Q: An aspartate on a helix of the target, 4-hydroxy-tetrahydrodipicolinate reductase from Eubacteriales, offers its negative charge to a nanobody binder.

The target sequence: MSNLIKINVVGCTGKLGIMIIKTILNKKDVELIDAIGRKGNQYIGQDISVIIGGQNRGIIISDSILDAKECDVFIDCTNAENFIANNIEQYKKKKKPLVIATTGFDNNSLEQIKKLSVEMPVLQSGNFSIALHDFIETLKFAVKRISVDTDVQIIEFHHNQKKDAPSGTAKMIQDALIQNNMRLNYDNVKICSVRGGNIFGEHQVIFANCKDEVTEYKHQVSSREAFSNGAVDVAKWLSNQQNGAYNMDDFCGRYS

The starting nanobody: EVQLVESGGGLVQPGGSLRLSCAASGFRVGNFYMSWVRQAPGKGLEWVSYIEAGSDTTNYADSVKGRFTISRDNSKNTLYLQMNSLRAEDTASYYCARYERWDPWRQVWGQGTLVTVSS

Backbone model:
Amino acid sequence: MSNLIKINVVGCTGKLGIMIIKTILNKKDVELIDAIGRKGNQYIGQDISVIIGGQNRGIIISDSILDAKECDVFIDCTNAENFIANNIEQYKKKKKPLVIATTGFDNNSLEQIKKLSVEMPVLQSGNFSIALHDFIETLKFAVKRISVDTDVQIIEFHHNQKKDAPSGTAKMIQDALIQNNMRLNYDNVKICSVRGGNIFGEHQVIFANCKDEVTEYKHQVSSREAFSNGAVDVAKWLSNQQNGAYNMDDFCGRYS
Amino acid sequence: EVQLVESGGGLVQPGGSLRLSCAASGFRVGNFYMSWVRQAPGKGLEWVSYIEAGSDTTNYADSVKGRFTISRDNSKNTLYLQMNSLRAEDTASYYCARYERWDPWRQVWGQGTLVTVSS
């Protein structure tokens, strides 16, 4: 009854924020306490039912982190500019565990976020797919074992509305491959980007040797639920951690 | 296994030049974001410059733009900082750091090399 992990969501009107709220509401071991949107958002003062559907839940969308009800952990899914300009000072005063699902921070901004970790557990990630992080660890191991005649290539597939290419995930995979085999570099590991229809997200890594063998590794995401499930699982874990800066590898290694 | 060793510091007069070196072992400098960070006596850490993984793209703190140049030599696995037009406020311990783009909390640092700029 009183042992639920209490979560506040900041950035509640964005696509990821809505998915995180829906995920929290469907889980038995976490509880949504407050939902925070940016100042001037049309939904401020309304029940969260206006963004997620269904009956009123008694959770009124507000525009202040400082005035938010007591929680065990915050999940912030806003943007880098707003996070640094507005949110970070409020988190300094709240001193609660903080999951940051926001990307695009420059080095100075990351140092400010690291300073928060002196007073609270902090985890920042651009991708909360737990299986992706496990996939990358598998690739780091596999790439160390390839023969010198093995070509390594990456193919990634996304929908036709995606503006960036290669994807951030594909670049993360590329880095993992080249950093774990001394023969590899940015010139000999290329990324091929495919854009079509409603493809949600897929990454393939191809090891092709000169002895007619091809080995493929594939990770696919079929919906944003992978990210929202991961973010909530990370929030539960982070709420019990000592102060410090954490990454997804720390979370994924929790069973070791 | 992974190590960074800085060298090339010393005493120099205002307006002078120095080139710092950072010898890396256990990884290729071309495959990581590499940076120089400095700490003046009694002060906090200040980012000086970085060079991106896999390219020659560089960035500099405003305080050093036009005077300092970061570079690397992949064949020697070494990072450099060419410091020109040195000023007294450049006096600091200079550290070479390896960045992981997707894990900014896990930096690897050298022991540093002292640069003193005085008449």

How should I read what follows?

A: Every structure and outcome is a computed prediction, not an assay result. Numbering runs sequentially along each chain, without an antibody scheme. That aspartate is D175. Each trial mutates the nanobody's working design, the best so far, and is compared with it.

Q: G54 in CDR2 grazes the target's Y186. If G54M were made, would binding suffer?

A: Yes, predicted binding suffers badly. No reliable complex emerges, so the starting design stays. A long methionine may not fit beside this target loop.

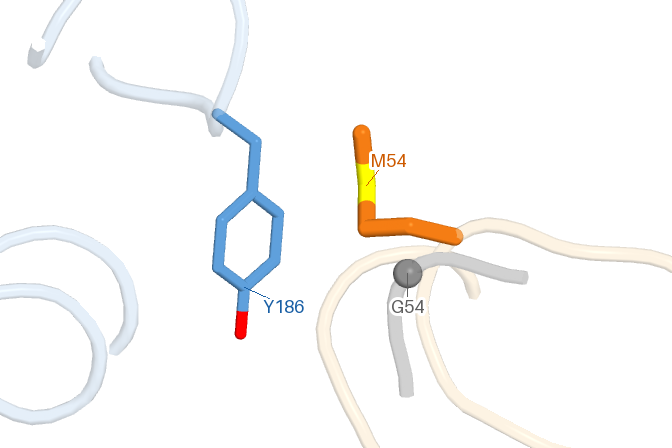
G54M beside Y186, with the old side chain gray, the new one orange and target residues blue. The close-ups each come from a single predicted structure, whose polar contacts are dashed; only those that persist from model to model count as bonds in the text.

Q: In CDR1, R28 rests on the target's M182 and hydrogen-bonds to its backbone, while F32 lies against target Q179. R101 in CDR3 forms a salt bridge with D175. What verdict would you give R28K, F32M and R101E together?

A: Very unfavourable: predicted binding plunges, with no dependable pose. Glutamate would face the target's D175 with a like charge, a plausible cause, though any of the three could contribute.

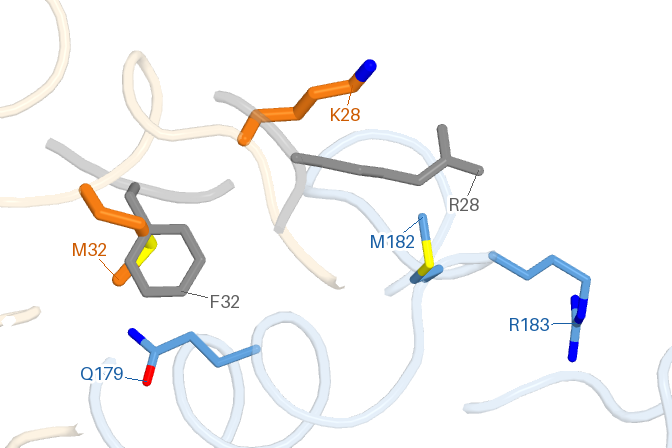
R28K and F32M near target Q179, M182 and R183.

Q: G30 in CDR1 brushes the target's Y186, and R101 pairs with its D175. Briefly: G30N with R101L, and binding?

A: They severely impair it in the prediction, leaving the placement uncertain. Leucine cannot form the salt bridge, though losing the flexible glycine may also matter.

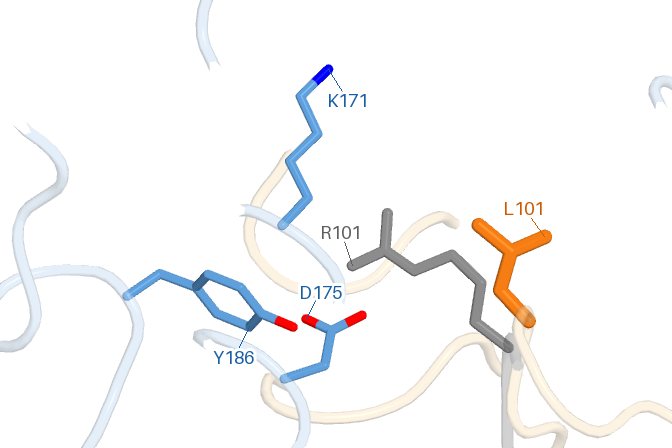
R101L near target K171, D175 and Y186.

Q: F32 touches the target's Q179, and Y50 in CDR2 has no steady partner. W102 in CDR3 covers target K171, M172 and D175, hydrogen-bonding to the last. Would F32W, Y50I and W102F be considered affinity-maturing?

A: Yes, predicted affinity matures, and all three enter the working design. W32 still meets Q179, and I50 just reaches target N107. F102 keeps K171 and M172 without the hydrogen bond, while the binder's R101 gains contact with K171. That bond seems dispensable, but no single mutation can take the credit.

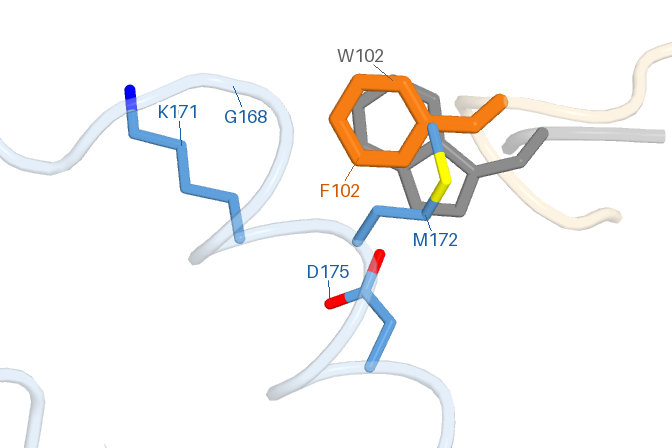
W102F near target G168, K171, M172 and D175.

Q: G30 skims the target's Y186, and F102 sits on its K171 and M172. D103 in CDR3 hydrogen-bonds to target N247, close to the like charge of target D249. If we make G30A, F102G and D103R, do we lose affinity?

A: Yes, predicted affinity falls steeply, and no trustworthy pose remains. Stripping the ring from the target's helix is a likely cost, though the other mutations are not cleared.

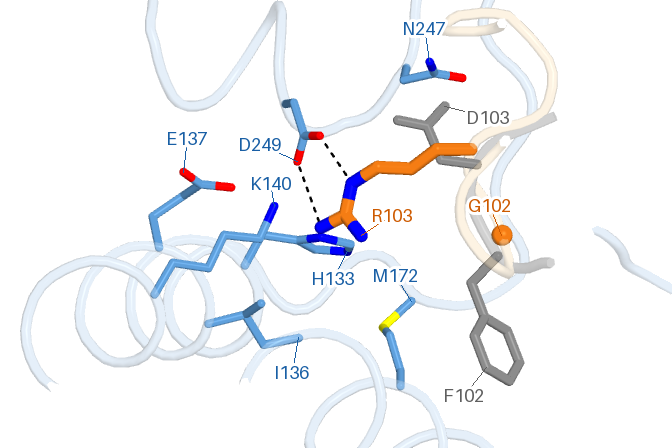
D103R and F102G near target I136, K140, M172, N247 and D249.

Q: G54 is at the edge of the target's Y186, and D103 contacts its N247 near D249. If G54T and D103L were made, would binding suffer?

A: No, it is predicted to hold about steady, so the working design stays. T54 settles against Y186, and L103 against N247 and D249. The binder's F102 reaches D175 and its R106 pairs with D249, but R101 leaves K171. These gains may be offset by losses, including the hydrogen bond to N247.

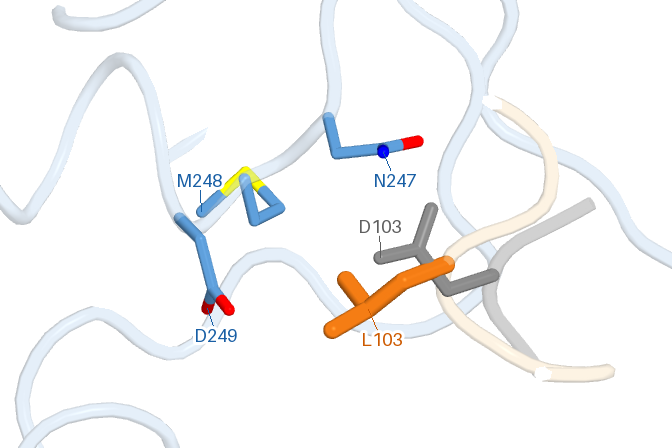
D103L near target N247, M248 and D249.

Q: A53 in CDR2 leans on the target's Y186. What verdict would you give A53P?

A: Unfavourable; predicted binding goes down. Proline still touches Y186, so the contacts do not explain it. Its rigid ring may strain the binder's loop.

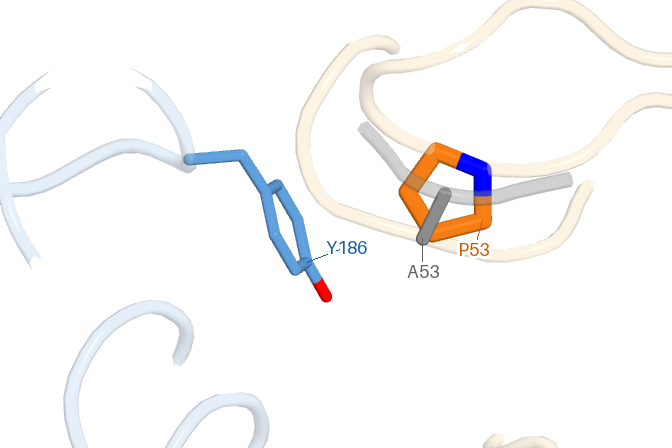
A53P beside target Y186.

Q: D103 still hydrogen-bonds to the target's N247, with D249 nearby. Briefly: D103N and binding?

A: It improves predicted binding and joins the working design. N103 stays against N247, although R101 loses target K171. Asparagine probably helps by removing repulsion from D249 while keeping a similar size and a polar tip. Leucine also removed the charge, but brought no net gain alongside G54T.

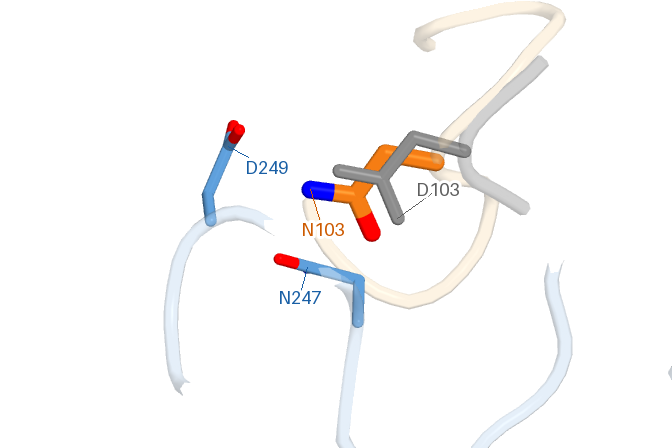
D103N near target N247 and D249.

Q: F27 in CDR1 grazes the target's M182, and N103 rests on its N247. Would F27M with N103L be considered affinity-maturing?

A: No, the pair erodes predicted affinity. M27 remains marginal at M182, while L103 touches both N247 and D249. A greasy side chain may suit those polar neighbours less than an amide does, though F27M could also disturb CDR1.

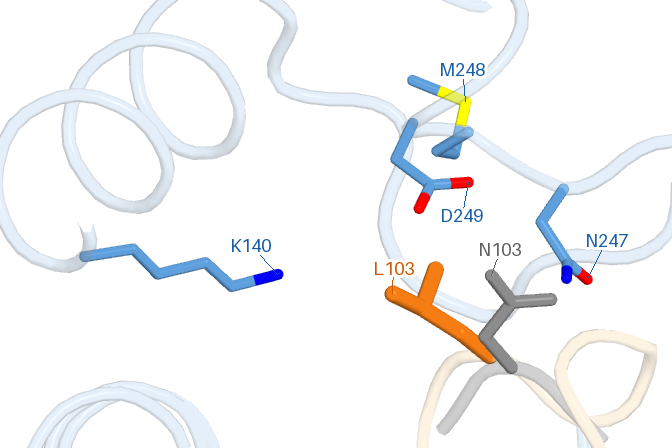
N103L near target K140, N247, M248 and D249.

Q: I50 brushes the target's N107, A53 meets its Y186, and R106 in CDR3 now forms a salt bridge with its D249. If we make I50Y, A53P and R106S, do we lose affinity?

A: Yes, predicted affinity falls. Y50 and P53 keep the same partners, but S106 has no lasting contact. Losing the salt bridge may hurt, yet A53P was harmful by itself and could account for the drop.

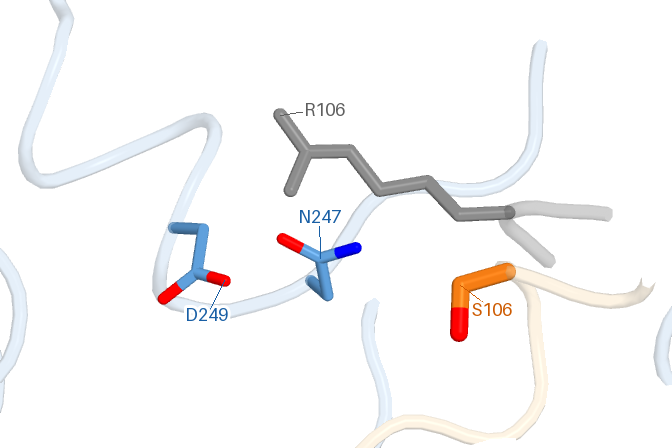
R106S near target N247 and D249.

Q: A53 still lies against the target's Y186. If A53P alone were made, now with N103 in place, would binding suffer?

A: Yes, predicted binding suffers again, with the Y186 contact retained. The repeat suggests a problem local to CDR2, perhaps proline's restricted backbone.

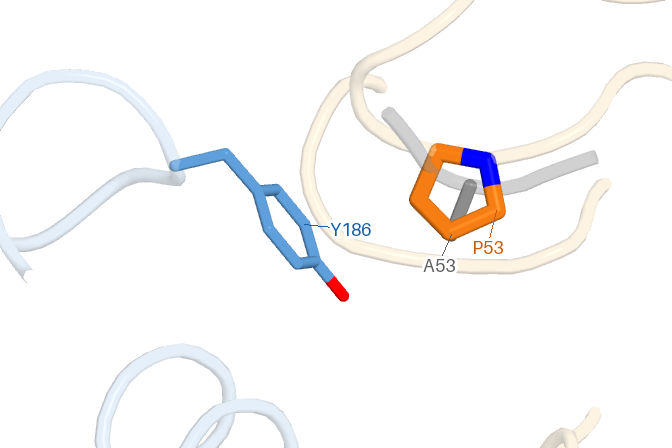
A53P next to target Y186.

Q: P104 in CDR3 nestles against the target's L110. What verdict would you give P104M?

A: Unfavourable; computed binding declines. Methionine also contacts L110, so the cause is not evident from the contacts. Proline may hold CDR3 in a shape that a flexible residue cannot.

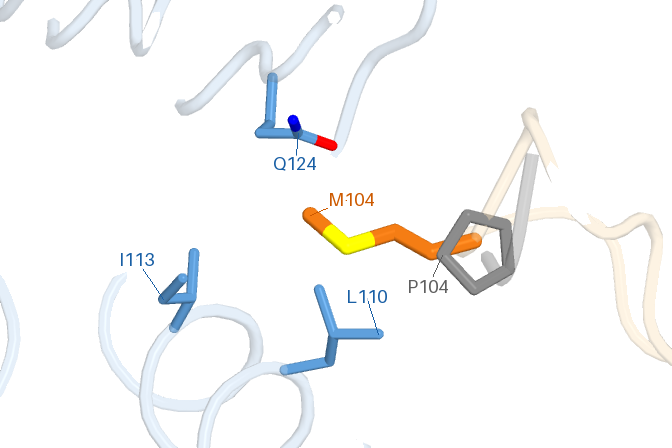
P104M near target L110, I113 and Q124.

Q: In CDR3, Y99 lightly touches the target's N107 and E111, and E100 sits near the like charge of its D249. Briefly: Y99F with E100G, and binding?

A: They improve it in the prediction, and both pass into the working design. Neither new residue has a steady target contact. However, the binder's framework W47 gains a hydrogen bond to target N108, and I50 closes onto N107. Shedding another negative charge near D249 may help, as may a subtle repositioning, but the two mutations are not separated.

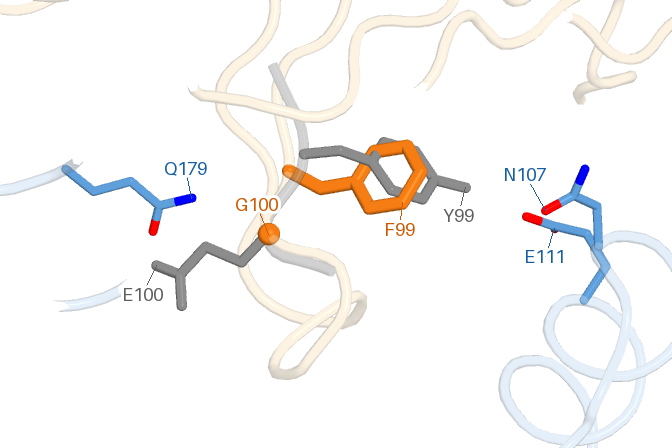
E100G and Y99F near target N107, E111 and Q179.

Q: G26 in CDR1 skims the target's M182, and R101 holds its salt bridge to D175. Would G26I with R101Q be considered affinity-maturing?

A: No, predicted affinity erodes. I26 remains peripheral to M182, and Q101 hardly reaches D175. Every replacement of R101 has accompanied a loss, which suggests its charge matters, although none comes alone.

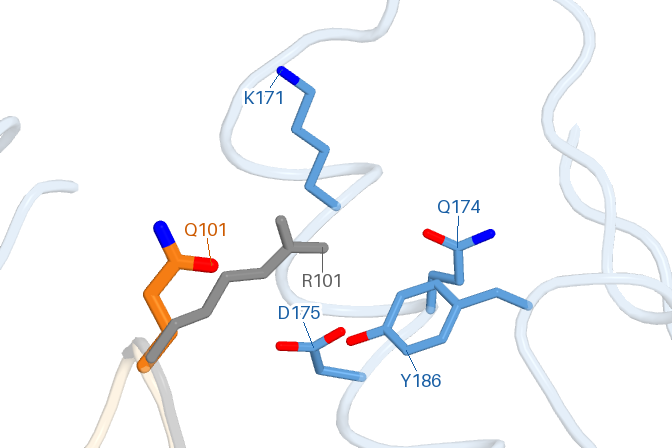
R101Q near target K171, Q174, D175 and Y186.

Q: F102 now spans the target's K171, M172 and D175. If we make F102L, do we lose affinity?

A: Yes, predicted affinity falls sharply. L102 keeps M172 and reaches target I136, but leaves K171 and D175. The binder's N103 gains a hydrogen bond to D249, while its P104 loses L110. Hydrophobicity alone seems insufficient: a broad, flat ring probably covers this helix and seats CDR3 better.

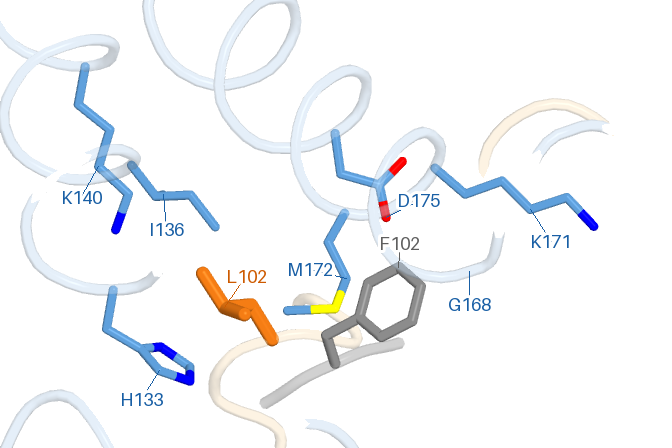
F102L near target I136, G168, K171, M172 and D175.

Q: G26 and G30 graze the target's M182 and Y186, respectively, and P104 rests on its L110. If G26D, G30L and P104A were made, would binding suffer?

A: Yes, binding is predicted to weaken. D26 and L30 stay marginal, and A104 has no steady contact. The binder's N103 also loses its packing on N247, and its W105 leaves L110. That fits proline supporting the loop, though the CDR1 mutations may contribute.

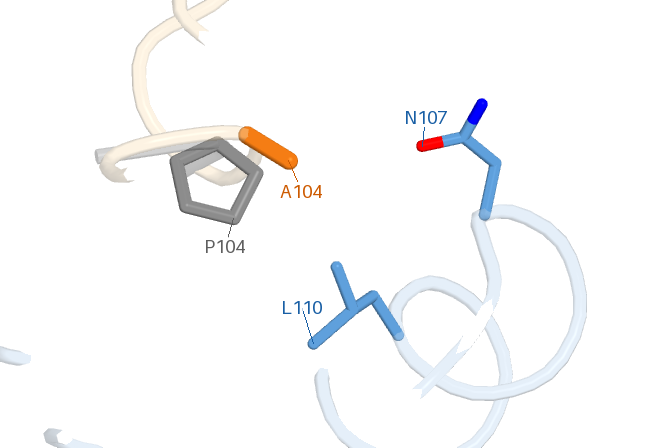
P104A near target N107 and L110.

Q: Which design comes out best?

A: The one carrying F32W, Y50I, Y99F, E100G, W102F and D103N. It is predicted to bind far better than the start, with a confidently modelled interface.

Its sequence: EVQLVESGGGLVQPGGSLRLSCAASGFRVGNWYMSWVRQAPGKGLEWVSIIEAGSDTTNYADSVKGRFTISRDNSKNTLYLQMNSLRAEDTASYYCARFGRFNPWRQVWGQGTLVTVSS

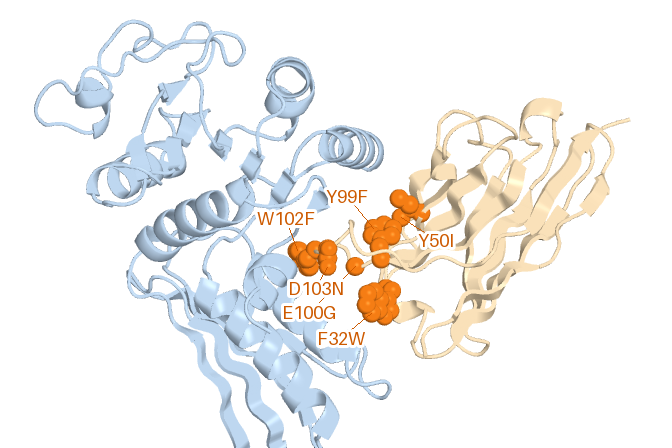
The final complex, with the target pale blue, the binder pale orange and side chains that differ from the start as orange spheres.

Q: What does this target want from a binder?

A: The predictions favor a CDR3 that bridges two patches. On the helix bearing target K171, M172 and D175, they favor an aromatic ring at binder position 102 and, less certainly, arginine at 101. On the other patch, they favor proline at 104 against target L110 and neutral, polar asparagine at 103 against N247. The binder's W105, never varied, covers target L110, I113, K114, A245 and Y246, while its R106 ends up paired with target D250.

Around this core, the binder's N31, also unvaried, hydrogen-bonds to the backbone of target I178 and L184. Binder R28, W32 and A53 meet target M182, Q179 and Y186, respectively, and binder W47 and I50 engage target N107, with W47 also bonding to N108.

The predictions disfavor negative charge near the target's D249 and probably D175. On the binder, they argue against proline at 53, methionine at 54, replacing the proline at 104 and giving up the ring at 102.